User: The target is a NIPSNAP protein from Burkholderiaceae, possibly one domain of it. Where does this 65-residue minibinder sit on it?

Target: MIVEMRTYTFQPGKLREWLPYFEKERFPIQQRHLGKLLGYYTADTGELNQVVQLWAYEDFEDRAARRAALWSDPEWLNPAKSTMHMIIKQESKLLLPTAFSPKV

Starting binder: MSDADFEKLMEFAKQDLAQTKELKGLEGSRGFARVIIAVAREAVDRHPNSAKLQAILAELEREYQ

Computed backbone of the complex, before any changes:
């Protein structure tokens, strides 16, 4: 099992607009294809315009296949509202659990 | 999806593909690349005036010939 930590950094003030729209219209599509969501957080200190996501996958191959499936979904590629430009950057870190990590 | 949305989307897709290539090599990433190139072609077809989208598509096609 692997965990991906994805961080999106937003233009100032855009996270408040983005988050409720994403939850309602985009997240169900993403969850249909990706692995198990372990958590989805906003940053509360320092960098206020970020979300941090933790996704569990069986391995790197499982992640690659599931992300390819997401990118092949017409609903994902044809959103009703233009919101991708609100994200300044994304960062991804692939993590291996330790023996004492909680089971997912 | 607007020009700016597709441009951002393709930047992020390239990052994901590059990470897959680093982990699995060029041949191991070819399946994912085929999907990303198809999306890039759709983006260029919808937004033919975006030089950035055209550059992304050309780079991907050159790399995965």
């Amino acid at each position: 099992m692997i965990v991906e930590m994805r961080t999106y950094t937003f233009q100032p003030g855009k996270l408040r607009e983005w988050l409720p729209y994403f939850e309602k219209e985009r997240f169900p599509i993403q969850q249909r294809h990706l692995g198990k969501l372990l958590g989805y957080y906003t940053a509360d200190t320092g960098e206020l315009n970020q979300v941090v996501q933790l996704w569990a996958y069986e391995d790197f191959e499982d992640r690659a296949a599931r992300r390819a499936a997401l990118w092949s979904d017409p609903e994902w590629l044809n959103p009703a509202k233009s919101t991708m430009h609100m994200i300044i950057k994304q960062e991804s870190k692939l993590l291996l659990p330790t023996a004492f990590s909680p089971k997912v | 999806m607007s020009d700016a949305d597709f441009e951002k989307l393709m930047e992020f897709a390239k990052q994901d593909l590059a990470q897959t290539k680093e982990l699995k090599g060029l041949e191991g990433s070819r399946g994912f690349a085929r999907v990303i190139i198809a999306v890039a072609r759709e983006a260029v077809d919808r937004h033919p005036n975006s030089a950035k989208l055209q550059a992304i598509l050309a780079e991907l096609e050159r790399e995965y010939q």

Advisor: Its first two helices cover a hydrophobic patch around the target's Trp71, Leu77 and Met84, beside a basic cluster of Arg6, Arg63 and Arg67. All structures and binding outcomes here are computed predictions, not measurements.

User: The binder's Phe12, in helix 1, rests against the target's Met84, Ile87, Lys89 and Gln90. Would Phe12Asn bind more weakly than the starting design, or more strongly?

Advisor: Far more weakly, by prediction. No reliable pose emerges, but small, polar asparagine probably cannot replace the ring's nonpolar packing.

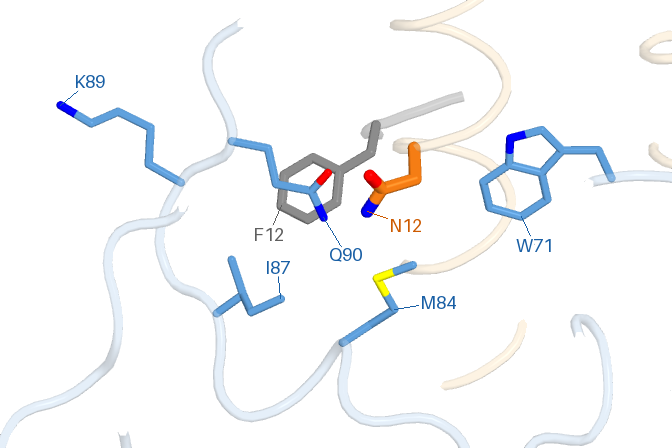
Phe12Asn (old side chain gray, new orange) near the target's Met84, Ile87 and Gln90 (blue). Each close-up shows one of several predicted models, with close polar atoms joined by dashes; a bond that most other predictions lack is treated as absent in the text.

User: The binder's loop residue Ser2 grazes target Ser82, and Arg46 in helix 2 hydrogen-bonds to target Asn78. Does Ser2Asp with Arg46Glu outperform the start?

Advisor: No, it is predicted to underperform. Its placement is uncertain; losing the Asn78 bond may matter, but neither edit is isolated.

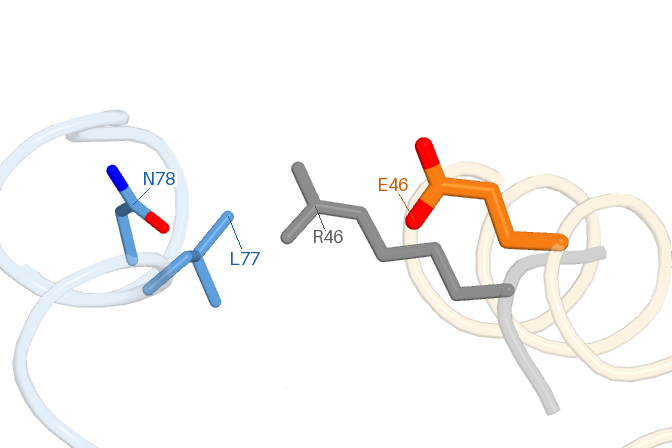
Arg46Glu beside the target's Leu77 and Asn78.

User: True or false: Phe12Tyr, altering the ring against target Met84 and Ile87, binds less tightly than the start.

Advisor: True, modelled binding is weaker. There is no dependable pose, though the added hydroxyl may be costly to bury.

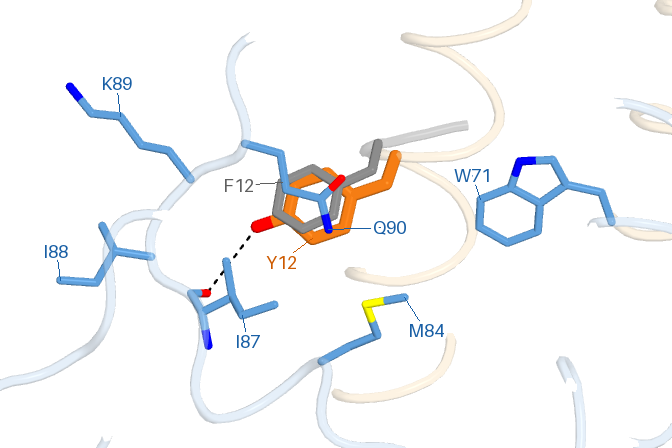
Phe12Tyr with the target's Met84, Ile87, Ile88 and Gln90.

User: Is binding diminished when Phe12Met replaces that same ring?

Advisor: No, it is predicted to be about equal, so the start is kept. Methionine contacts the target's Tyr8, Trp71, Met84 and Gln90, suggesting that a flexible hydrophobic chain can stand in for the ring.

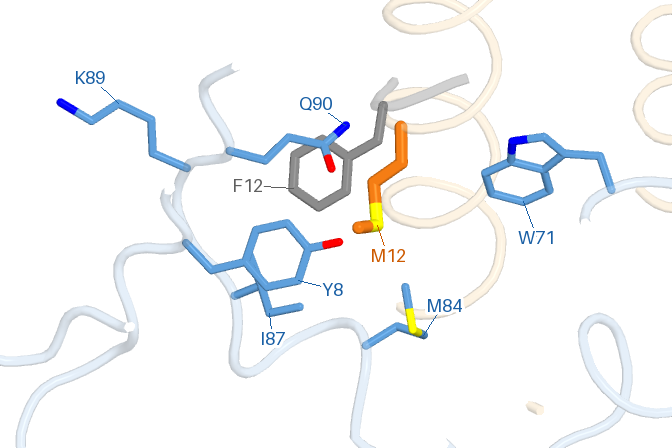
Phe12Met among the target's Tyr8, Trp71, Met84 and Gln90.

User: Asp5, in binder helix 1, hydrogen-bonds to the target's His85 and the backbone of Thr83, Met84 and His85. Can Asp5Trp be regarded as beneficial?

Advisor: No, it is predicted to be detrimental. The pose is unresolved, but bulky tryptophan probably cannot reproduce a small carboxylate's hydrogen bonds.

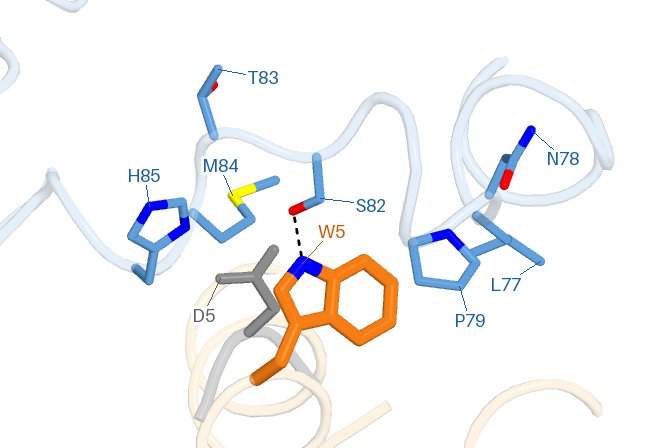
Asp5Trp near the target's Ser82, Thr83, Met84 and His85.

User: Asp16, in binder helix 1, forms salt bridges with the target's Arg6, Arg63 and Arg67, although the target's like-charged Glu4 is close. Would Asp16Val weaken or strengthen binding?

Advisor: It is expected to weaken it greatly. No trustworthy pose results; valine presumably leaves the arginines without their partner charge.

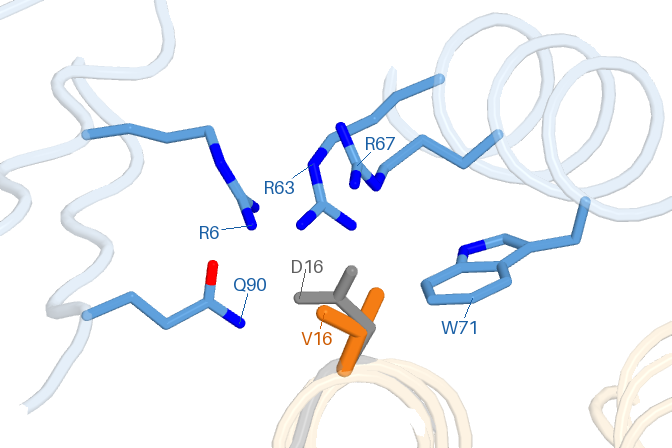
Asp16Val, overlaid on the earlier design's pose, with the target's Arg6, Arg63 and Arg67.

User: In binder helix 2, Asp45 has no steady target contact, while Arg46 bonds to target Asn78. Does Asp45Glu with Arg46Asp outperform the start?

Advisor: No, it underperforms in the prediction, with no clear placement. Another acid at position 46 hints that arginine is useful there, though the edit again has a companion.

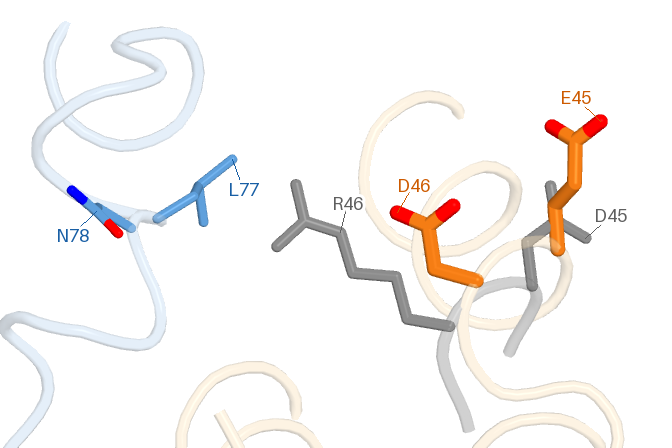
Asp45Glu and Arg46Asp with the target's Leu77 and Asn78.

User: Leu9 in binder helix 1 touches target Trp71 and Met84; Phe32 in helix 2 touches target Arg67, Ala68 and Trp71. True or false: Leu9Ile with Phe32Tyr binds less tightly.

Advisor: True, as modelled. The new contacts are uncertain. Isoleucine's branching or tyrosine's hydroxyl could disturb packing around Trp71.

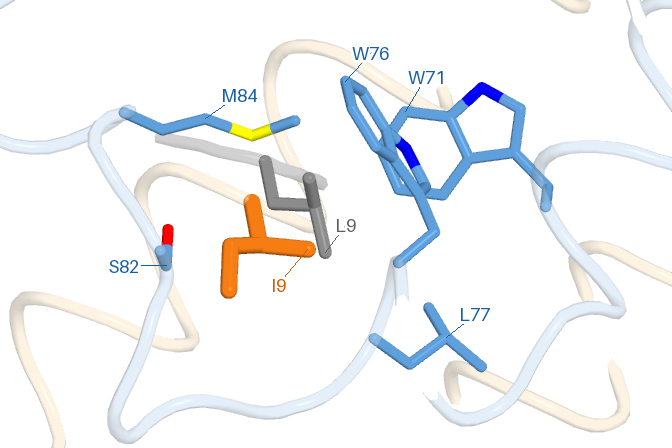
Leu9Ile near the target's Trp71, Trp76, Leu77 and Met84.

User: Asp5Phe replaces the aspartate bonded to the target's backbone, and Gln15Leu changes a helix 1 residue that brushes target Gln90. Is binding diminished with both?

Advisor: Yes, predicted binding is diminished, and the pose is unsettled. Losing the aspartate's bonds would fit the Asp5Trp result, but Gln15Leu may contribute.

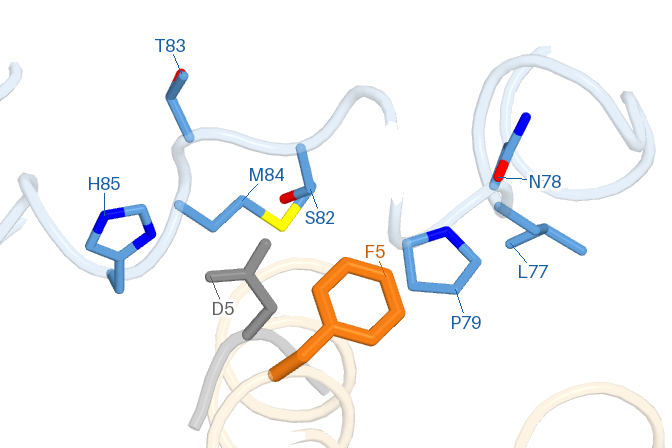
Asp5Phe beside the target's Ser82, Thr83, Met84 and His85.

User: Can Asp5Asn with Asp16Ala, neutralizing the acids that face the target's backbone and arginines, be considered beneficial?

Advisor: No, the pair is predicted to be highly detrimental, with no reliable pose. Given Asp16Val, lost salt bridges are a plausible cause, though each edit's share is unknown.

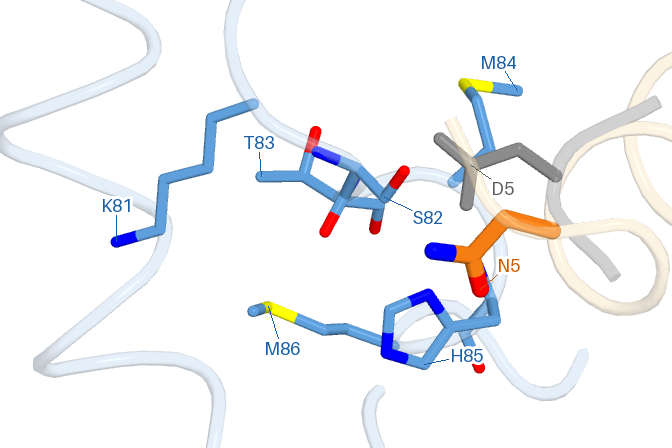
Asp5Asn, overlaid on the earlier design's pose, with the target's Thr83, Met84 and His85.

User: Asp5Thr with Arg46Glu changes the binder's partners for target His85 and Asn78. Would this variant bind more weakly or more strongly?

Advisor: More weakly, the prediction says. Its contacts cannot be read with confidence, but both edits may sacrifice hydrogen bonds.

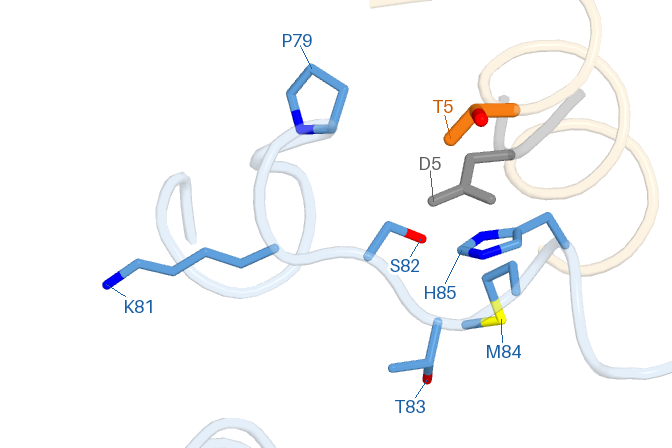
Asp5Thr near the target's Ser82, Thr83, Met84 and His85.

User: Glu42, in binder helix 2, makes no lasting target contact. Does Glu42Arg outperform the start?

Advisor: No, they are predicted to perform alike. Arginine only skims target Leu77, probably too peripheral to matter. The start remains the best design so far.

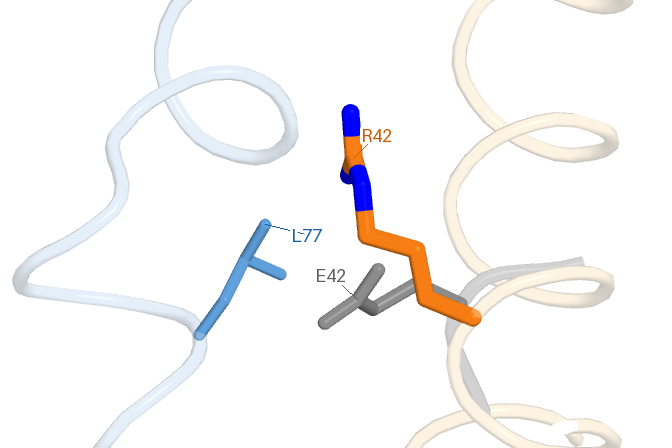
Glu42Arg with the target's Leu77.

User: True or false: Leu9Glu, replacing the leucine against target Trp71 and Met84, binds less tightly.

Advisor: True, computed binding is weaker. No firm pose emerges, but burying a charge in this hydrophobic patch is probably unfavorable.

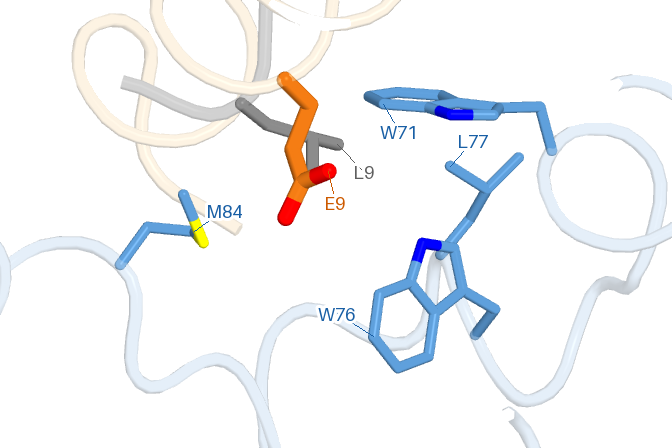
Leu9Glu among the target's Trp71, Trp76, Leu77 and Met84.

User: Ala13, in binder helix 1, lies against target Trp71. Is binding diminished in the Ala13Gly variant?

Advisor: No, it is predicted to be enhanced, making this the best design so far. Glycine hardly meets Trp71, but binder Met10 now reaches that ring as Phe32 loses it. Binder Lys8 gains contact with target Ile87, and Asp16 trades packing against target Arg67 for a hydrogen bond to Gln90. Glycine usually destabilizes helices, but removing the methyl may let the neighbors settle better.

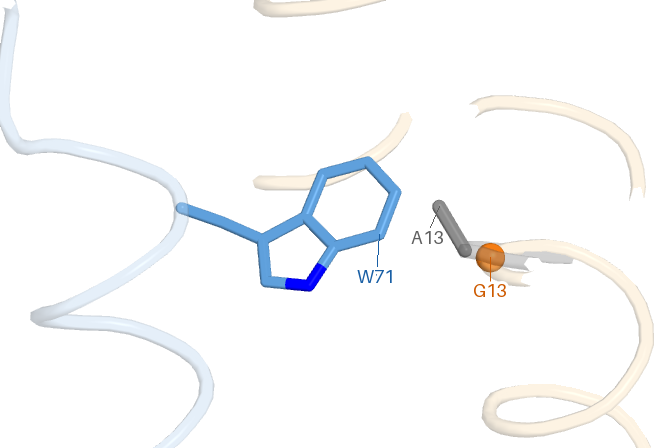
Ala13Gly beside the target's Trp71.

User: With Ala13Gly carried forward, binder Asp5 keeps its earlier bonds and also hydrogen-bonds to target Ser82. Can Asp5Trp be regarded as beneficial here?

Advisor: No, it is predicted to be strongly detrimental and is not kept. The placement is uncertain, but the aspartate's hydrogen bonds again seem hard to replace.

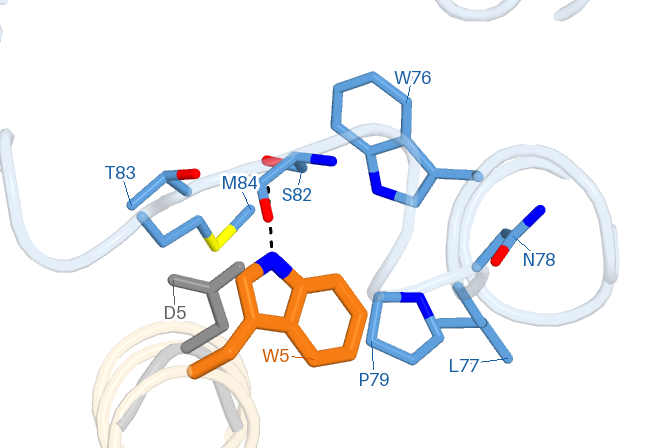
Asp5Trp near the target's Pro79, Ser82, Thr83 and Met84.

User: In binder helix 1, Leu9 touches target Trp71 and Met84, while Lys24 touches target Phe60 and forms a salt bridge with Glu61. Would Leu9Phe with Lys24Leu bind more weakly than the best design so far, or more strongly?

Advisor: Far more strongly, by prediction, so both edits are carried forward. Phe9 keeps leucine's partners and adds the target's Trp76 and Leu77. Leu24 gives up the salt bridge and lies against Phe60 and Glu61. The binder's Lys8, Gln15 and Gln19 also gain hydrogen bonds to the target's backbone. Fuller hydrophobic packing is a likely reason, though neither edit can be credited alone.

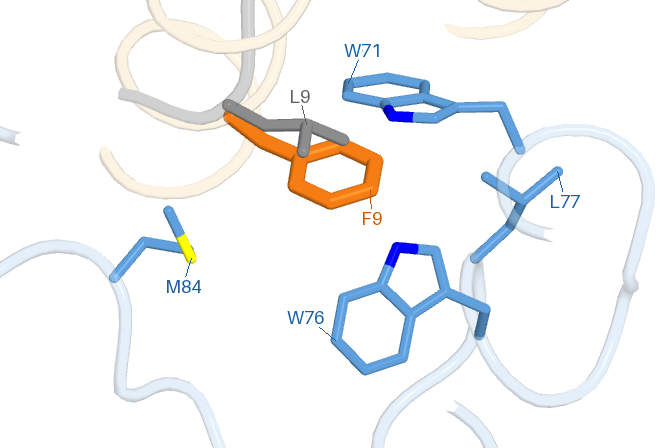
Leu9Phe among the target's Trp71, Trp76, Leu77 and Met84.

User: Binder Asp16 now pairs with target Arg6 and Arg67 and hydrogen-bonds to Gln90. Does Asp16Glu outperform the best design so far?

Advisor: No, it is predicted to underperform by a wide margin. Glutamate keeps Arg67 and bonds to target Trp71, but loses Arg6 and Gln90. Binder Asp5 also loses its backbone bonds to target Thr83 and Met84. The charge is unchanged, so the extra length probably upsets the fit.

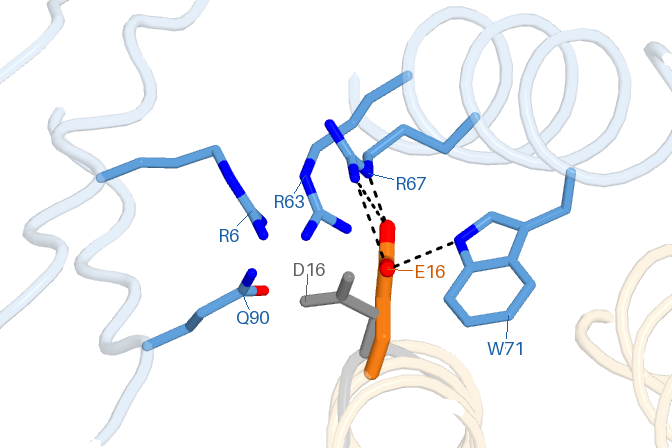
Asp16Glu with the target's Arg6, Arg67, Trp71 and Gln90.

User: Which design is best overall?

Advisor: The one carrying Leu9Phe, Ala13Gly and Lys24Leu, which is predicted to bind far better than the start.

Final binder: MSDADFEKFMEFGKQDLAQTKELLGLEGSRGFARVIIAVAREAVDRHPNSAKLQAILAELEREYQ

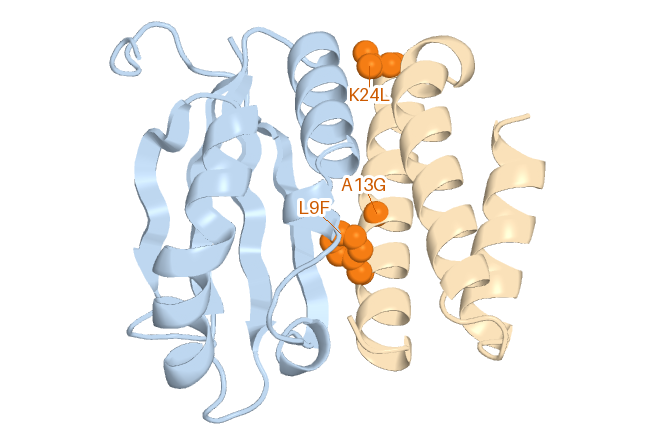
The final complex, with the target pale blue, the binder pale orange and the side chains that differ from the start as orange spheres.

User: What does this target want from a binder?

Advisor: The predictions favor a first helix with hydrophobic packing between two aspartates: Asp5 for the target's backbone around Met84, and Asp16 for its arginines. Binder position 12 suits phenylalanine or methionine, and glycine is preferred to alanine at 13, beside target Trp71. Phenylalanine at 9 and leucine at 24 are favored as a pair. From helix 2, Phe32, Val35, Ile36 and Val39 cover target Trp71, and Arg46 seems worth keeping for target Asn78, although that evidence comes from combined edits.

The predictions disfavor replacing either aspartate, even with glutamate at 16, as well as placing an acid at 9 or adding a polar group at 12.